# Side-chain replacements in a minibinder against a Burkholderia DUF736 protein

The target was a DUF736 family protein from Burkholderia.

Target sequence: MLRAFRAELRVNTDPKRLFWKKKGESVAADYAADVTGSGSGTKIAIAGIRDTAASGKMYIRLAFVAGEGANKTYFRGNLFDNDRKVEGRNHPDYTGDLSVNPETGDKLRLAAWIKFDDPNDESTAFLSLDVSEYRRAAGEAADSKA

Starting binder sequence: MDVEELYRSMSPEERREFERFAREFERRRAAGESPRSFFRLLQEISSPNAFRNALRYLRLRGRR

Modelled complex:
């Protein structure tokens, strides 16, 4: 079961690292991360692509693959610009949801911050991704109505 | 890879997107904008090839 974790989504330059849009359809990923879930040891592969919503706004589509071989489980999420970000506060640059059970509507919260390994080198940019559980009371309203 | 090779790897349309990125990147850097502004600018490049080459450009520029 997918639970809270963090990852560093890096800009992908490997054309063999794919984002699967749907069955039989893939493109080279724009973003990638590979992590091991703490506690469980489950490997999680993350791929992302930039896309355009019907509104014309850019967003990031994310695909998560947990496990290996025949035991892979697939999850989907999106990251959108955080229009409520205020300068001088540590608000995330992107926010969104990760669907973990489409039948129940269960979701995890996604948040991402633009960070740099070297603040003087823009090419070292990555998205620091946080995947977390919603608070019970507020999460109930968001999860059940989203 | 140098800047000339980078240009040769792009179509004319990709080059136009890349050139818009490069001009705006340099303008924002000269204006003292934060590094986050550069990442957001990179996000706006629609072509995947232009997007990847914009990152390569940043790496080349940072090594001069």
């Amino acid at each position: 079961m997918l639970r809270a974790f963090r990852a560093e989504l890096r800009v992908n330059t490997d054309p063999k690292r794919l984002f699967w849009k749907k069955k039989g359809e893939s493109v080279a990923a724009d973003y990638a991360a590979d992590v091991t879930g703490s506690g469980s040891g489950t490997k999680i592969a993350i791929a992302g692509i930039r896309d355009t919503a019907a509104s014309g706004k850019m967003y990031i589509r994310l695909a998560f693959v947990a496990g290996e071989g025949a035991n892979k489980t697939y999850f989907r999420g999106n990251l959108f610009d955080n229009d409520r970000k205020v300068e001088g506060r540590n608000h995330p640059d992107y926010t969104g949801d990760l669907s973990v059970n489409p039948e129940t509507g269960d979701k995890l919260r996604l948040a991402a911050w633009i960070k740099f390994d070297d603040p003087n080198d823009e090419s070292t940019a990555f998205l620091s991704l946080d995947v977390s559980e919603y608070r019970r009371a507020a999460g109930e309203a968001a999860d059940s109505k989203a | 890879m140098d800047v000339e090779e980078l240009y040769r790897s792009m179509s004319p349309e990709e080059r136009r997107e890349f050139e818009r990125f490069a001009r705006e990147f340099e303008r924002r850097r000269a204006a003292g904008e934060s590094p986050r502004s550069f990442f957001r600018l990179l996000q706006e490049i629609s072509s995947p090839n232009a997007f990847r080459n914009a990152l390569r450009y940043l790496r080349l520029r940072g090594r001069r």

Each variant's structure and change in binding were predicted computationally, not measured.

## 1. Position 55

The first design put phenylalanine in place of Leu55, a residue of binder helix 4 that lay against target Val11 and Ser123. The replacement was predicted to be advantageous, and this design became the template, the running best on which further replacements were made. Phe55 kept both partners, although binder Leu58 lost contact with target Glu122. The broader ring probably covered this patch more fully.

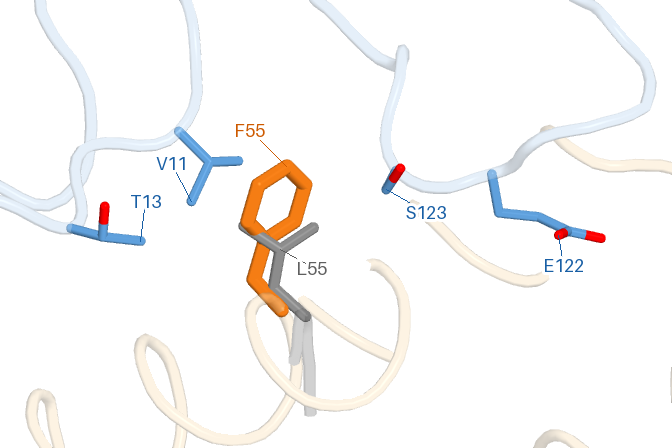
Phenylalanine (orange) in place of binder Leu55 (gray), with target Val11, Thr13, Glu122 and Ser123 in blue. The close-ups each come from a single predicted structure, whose polar contacts are dashed; a bond that most other predictions lack is treated as absent in the text.

## 2. Positions 39, 45 and 51

This design combined arginine in place of Phe39, arginine in place of Ile45 and isoleucine in place of Phe51. Phe39, in helix 3, had contacted target Tyr31, Ile114, Ala125 and Leu127, and the backbone of loop residue Ile45 had hydrogen-bonded to target Arg50. Phe51, in helix 4, had met target Val11, Asp30, Tyr31 and Arg50.

A large loss was predicted, and the binder could not be placed reliably. Removing aromatic rings while adding charge probably disrupted hydrophobic packing, but the individual effects could not be separated.

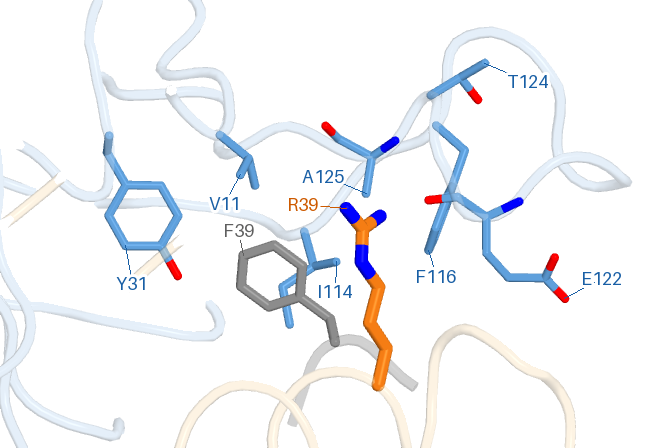
Arginine in place of binder Phe39, overlaid on the template's pose near target Val11, Tyr31, Ile114, Phe116 and Ala125.

## 3. Position 43

Tryptophan was introduced in place of Gln43, a helix 3 residue that hydrogen-bonded to target Tyr31 and Tyr94 and, through its backbone, to Arg50. The design was predicted to bind far worse. No dependable arrangement of the complex emerged, perhaps because the bulky indole could neither fit the site nor reproduce glutamine's hydrogen bonds.

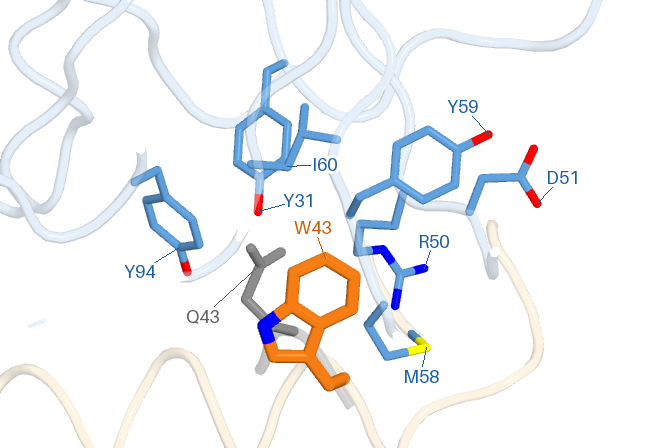
Tryptophan in place of binder Gln43, with target Tyr31, Arg50, Met58 and Tyr94.

## 4. Position 39

Glutamine in place of Phe39 altered the side chain that rested among target Tyr31, Ile114, Ala125 and Leu127. This was expected to reduce affinity sharply, and it left the binding mode uncertain. A polar amide was probably a poor substitute for a ring on this largely nonpolar surface.

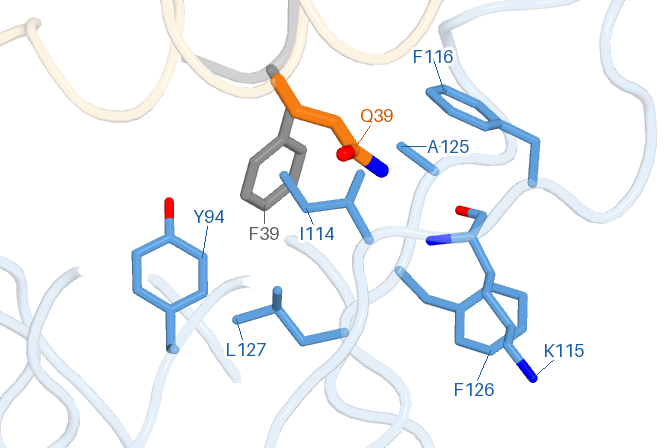
Glutamine in place of binder Phe39, overlaid on the template's pose near target Ile114, Phe116, Ala125 and Leu127.

## 5. Position 38

Helix 3 received valine in place of Phe38, which had touched target Phe116 and Glu122. The design was predicted to bind better and became the template. Val38 retained only the Glu122 contact. Elsewhere, binder Gln43 reached target Met58, while binder Phe25 and Phe39 parted from target Glu122 and Leu127, respectively. The smaller side chain may have let the helix settle more favorably.

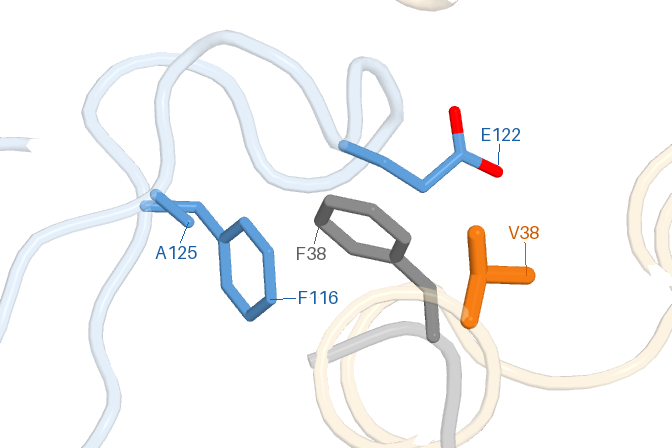
Valine in place of binder Phe38, with target Phe116, Glu122 and Ala125.

## 6. Position 51

Isoleucine in place of Phe51 was now examined alone, at the site formed by target Val11, Asp30, Tyr31 and Arg50. It was predicted to be severely damaging. Ile51 reached only Asp30, and binder Gln43 lost its contact with target Met58 and its hydrogen bond to Tyr94. A branched aliphatic group apparently could not span the surface that the flat ring had covered.

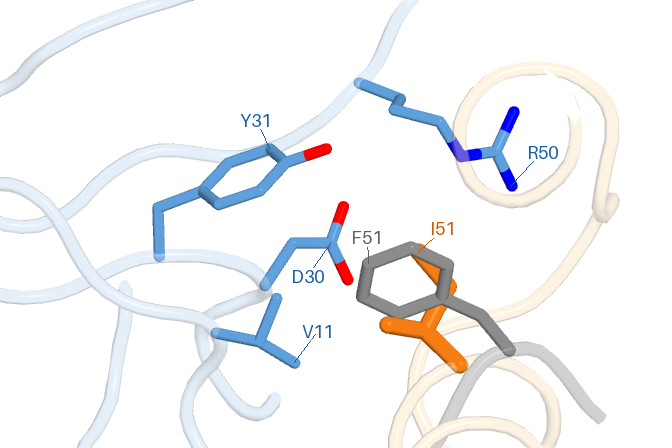
Isoleucine in place of binder Phe51, with target Val11, Asp30, Tyr31 and Arg50.

## 7. Position 55

The next design carried serine in place of Phe55, whose ring lay over target Val11, Thr13 and Ser123 in the template. The result was a large predicted loss. Ser55 merely grazed Val11 and Thr13, and binder Gln43 no longer met target Met58. Serine was probably too small and polar to supply the missing packing.

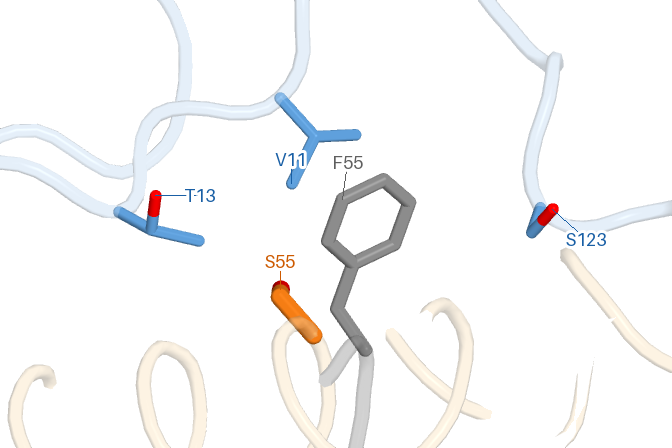
Serine in place of binder Phe55, with target Val11, Thr13 and Ser123.

## 8. Position 51

Histidine in place of Phe51 exchanged the ring that contacted target Val11, Asp30, Tyr31 and Arg50. Much worse binding was predicted. His51 kept these partners except Val11. Binder Phe39 and Gln43 separated from target Tyr31 and Met58, respectively, and the backbone bond from binder Ile45 to target Arg50 disappeared, although new contacts formed elsewhere. Aromaticity alone seemed insufficient without phenylalanine's size and hydrophobicity.

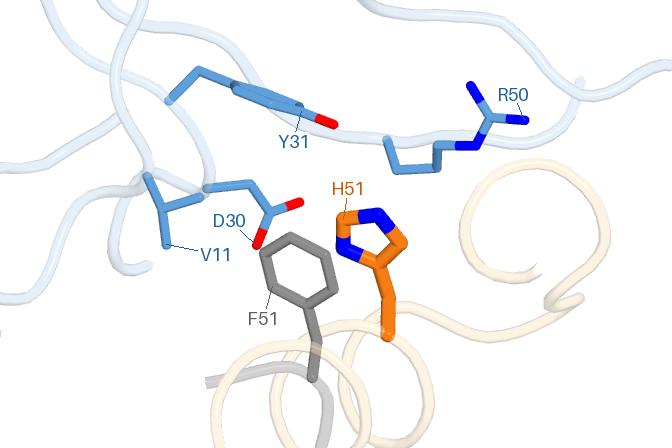
Histidine in place of binder Phe51, with target Val11, Asp30, Tyr31 and Arg50.

## 9. Positions 38, 43 and 55

This design had phenylalanine in place of Val38, proline in place of Gln43 and leucine in place of Phe55. Val38 had touched target Glu122; Gln43 had engaged target Tyr31, Arg50, Met58 and Tyr94; and Phe55 had covered target Val11, Thr13 and Ser123.

The combination was expected to reduce affinity greatly and yielded no credible docked structure. It undid both earlier predicted gains, and proline, which lacks glutamine's hydrogen-bonding side chain, may also have distorted helix 3.

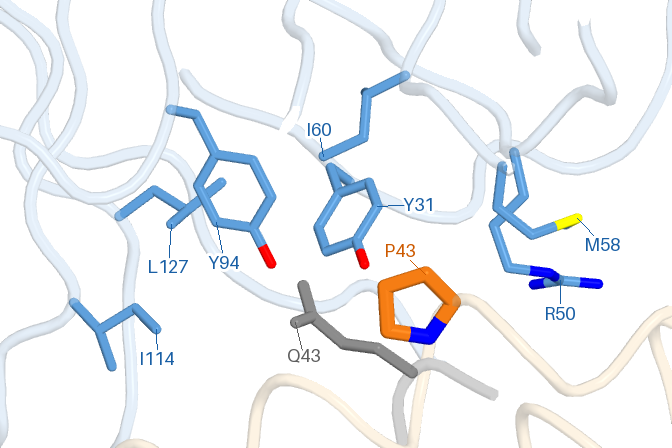
Proline in place of binder Gln43, with target Tyr31, Arg50, Met58 and Tyr94.

## 10. Position 45

Valine was placed in the binder loop in place of Ile45, whose backbone hydrogen-bonded to target Arg50. The design was predicted to bind worse. That bond survived, while binder Arg52 lost contact with target Thr13. The local contacts offered no clear explanation.

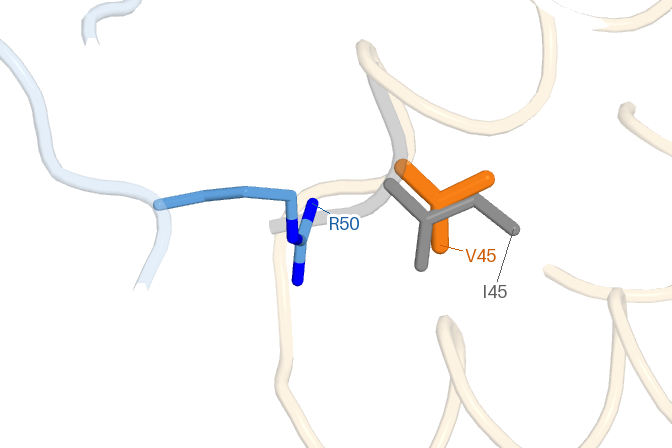
Valine in place of binder Ile45, with target Arg50.

## 11. Position 40

Alanine in place of Arg40 shortened a helix 3 side chain that formed a salt bridge with target Asp81 and leaned on Ile114. The replacement was predicted to be tolerated, with essentially no change, and the template kept Arg40. Ala40 had no persistent partner, but binder Phe25 and Leu58 gained contact with target Glu122, as did binder Pro35 with target Asn120. Either the salt bridge contributed little, or these adjustments may have offset its removal.

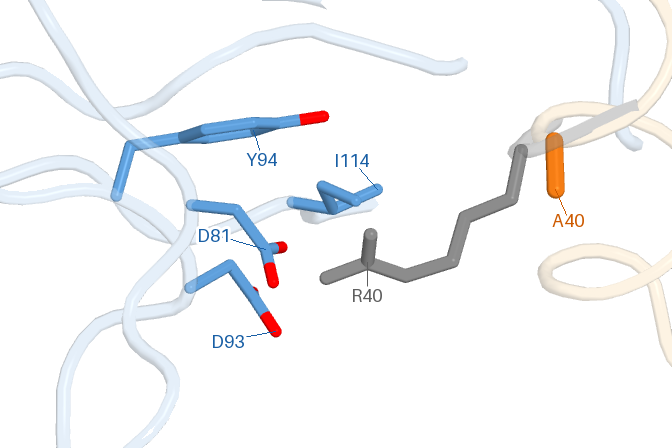
Alanine in place of binder Arg40, with target Asp81, Asp93, Tyr94 and Ile114.

## 12. Position 59

Helix 4 received lysine in place of Arg59, which had rested against target Ser123. This was expected to enhance affinity and was carried into the template. Lys59 kept the same contact, and binder Arg52 gained a hydrogen bond to the backbone of target Ala29. The benefit may therefore have been indirect.

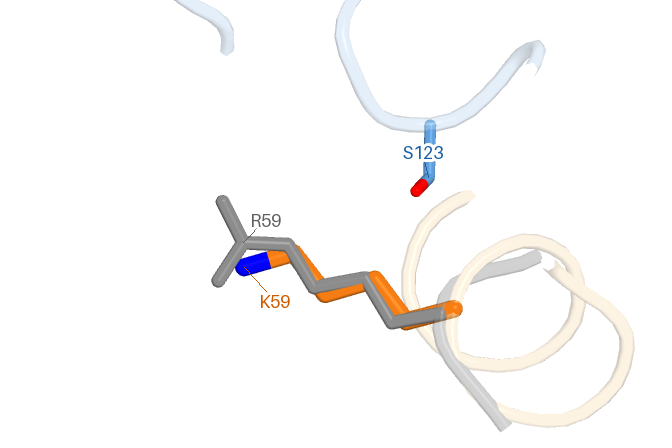
Lysine in place of binder Arg59, with target Ser123.

## 13. Position 43

Glutamate was tried in place of Gln43, which hydrogen-bonded to target Tyr31, Tyr94 and Arg50 and touched Met58. A loss was predicted. Glu43 held on to Met58 and Tyr94 but gave up the other bonds, and binder Arg52 lost its bond to target Ala29. The thinner hydrogen-bond network was a plausible cause.

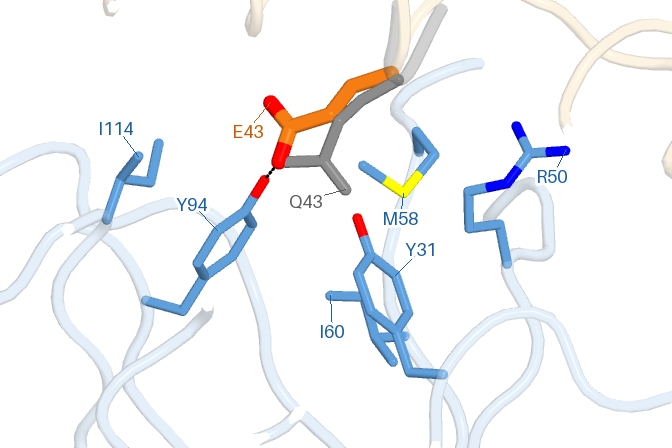
Glutamate in place of binder Gln43, with target Tyr31, Arg50, Met58 and Tyr94.

## 14. Position 58

Threonine in place of Leu58 changed a helix 4 residue that only brushed target Glu122 and Ser123. It was predicted to be damaging. Thr58 retained a marginal contact with Ser123 alone. Such faint contacts explained little, though threonine's lower helix propensity may have mattered.

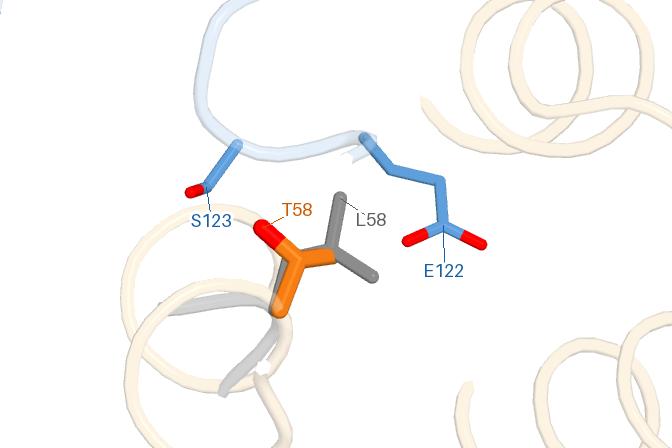
Threonine in place of binder Leu58, with target Glu122 and Ser123.

## 15. Position 35

This design used leucine in place of Pro35, a helix 3 residue adjoining target Phe116, Asn120 and Glu122. It was predicted to bind much worse. Leu35 kept those partners and added target Pro119, while binder Arg36 lost contact with target Phe116. The contacts did not account for so large an effect; proline's rigidity may have helped shape the start of the helix.

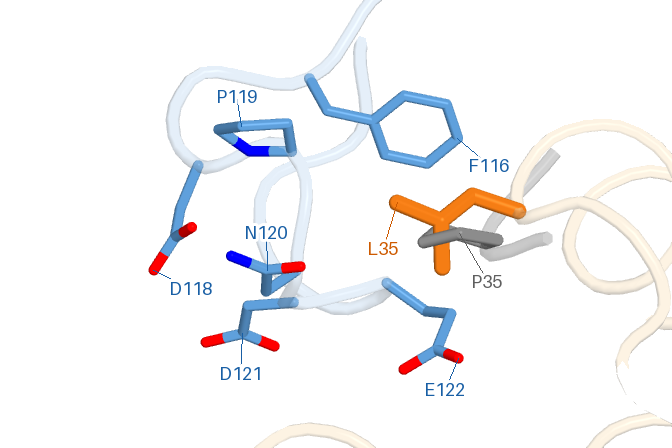
Leucine in place of binder Pro35, with target Phe116, Pro119, Asn120 and Glu122.

## 16. Position 39

Glutamate was introduced in place of Phe39, which now sat against target Tyr31, Ile114, Phe116 and Ala125. The predicted loss was large, and the binder's position could not be established. As with the other polar residues tried here, burial against nonpolar side chains was probably costly.

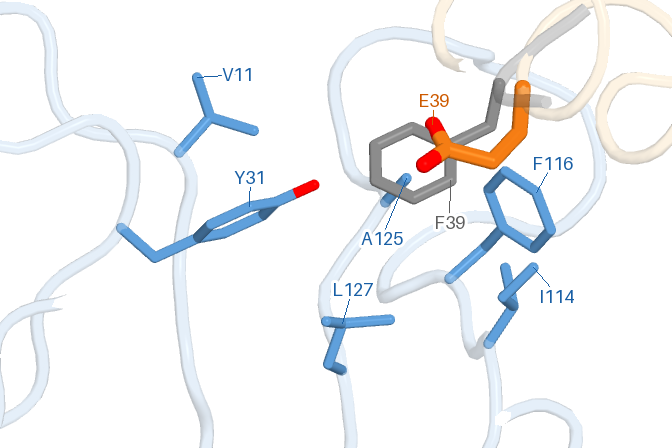
Glutamate in place of binder Phe39, with target Tyr31, Ile114, Phe116 and Ala125.

## 17. Positions 43, 52 and 62

Aspartate in place of Gln43 was combined with leucine in place of Arg52 and serine in place of Gly62. Gln43 had engaged target Tyr31, Arg50, Met58 and Tyr94. Arg52, in helix 4, had hydrogen-bonded to the backbones of target Ala28 and Ala29 and formed a salt bridge with Asp30. Loop residue Gly62 had scarcely reached target Asp121 and Glu122.

Together the replacements were predicted to be advantageous, and all entered the template. Asp43 kept the Met58 contact and Tyr94 bond, Leu52 lay against target Thr13, and Ser62 hydrogen-bonded to target Asp121. The new contacts may have outweighed those surrendered, but no single replacement could be credited.

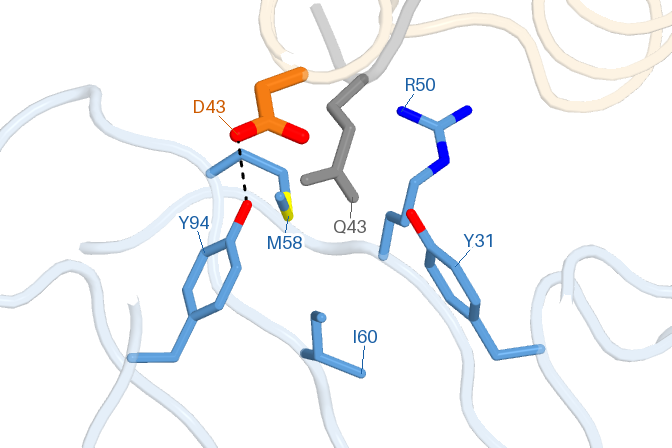
Aspartate in place of binder Gln43, with target Tyr31, Arg50, Met58 and Tyr94.

## 18. Position 55

Methionine was substituted in place of Phe55, which contacted target Val11 and Ser123. This was expected to reduce affinity substantially. Met55 touched only Val11, although binder Pro35 gained contacts with target Asn120 and Glu122. A flexible chain apparently covered the patch less well than a rigid ring.

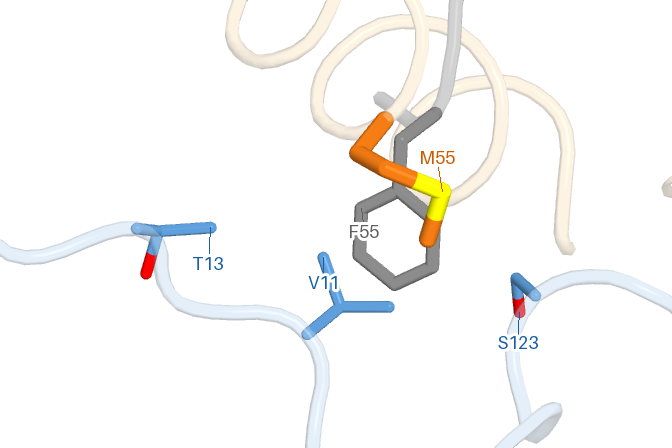
Methionine in place of binder Phe55, with target Val11, Thr13 and Ser123.

## Final design and target preferences

Design 17 was the best overall, carrying Val38, Asp43, Leu52, Phe55, Lys59 and Ser62. It was predicted to bind far better than the starting binder, with a confidently modelled interface.

Final binder sequence: MDVEELYRSMSPEERREFERFAREFERRRAAGESPRSVFRLLDEISSPNAFLNAFRYLKLRSRR

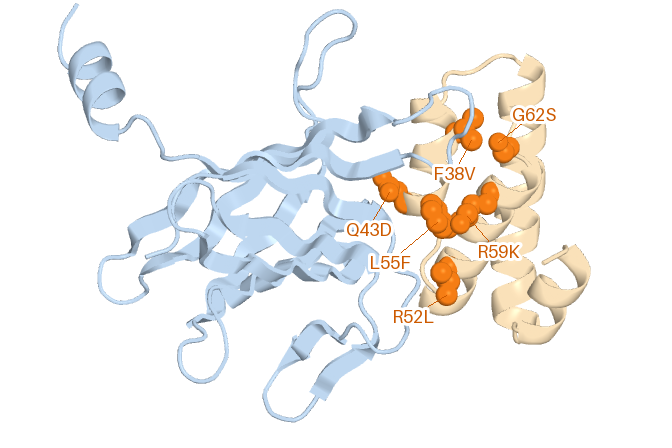
The final complex, with the target in pale blue, the binder in pale orange and side chains that differ from the start as orange spheres.

The predictions favored an interface carried by phenylalanines at binder positions 39, 51 and 55. In the final model all touched target Val11, with Phe39 extending to target Ile114, Phe116 and Ala125, Phe51 to target Asp30, Tyr31 and Arg50, and Phe55 to target Ser123. Polar or charged residues at 39 were strongly disfavored, and smaller or nonaromatic residues at 51 and 55 also fared worse.

At binder position 43, the predictions favored a modestly sized polar residue reaching target Tyr94 and Met58: glutamine, or aspartate when accompanied by Leu52 and Ser62. They argued against tryptophan and glutamate there, and less directly against proline. Around this core, they preferred proline to leucine at 35, valine to phenylalanine at 38, isoleucine to valine at 45, leucine to threonine at 58 and lysine to arginine at 59. The salt bridge from binder Arg40 appeared dispensable, whereas every design that gave up one of the core phenylalanines suffered a large predicted loss.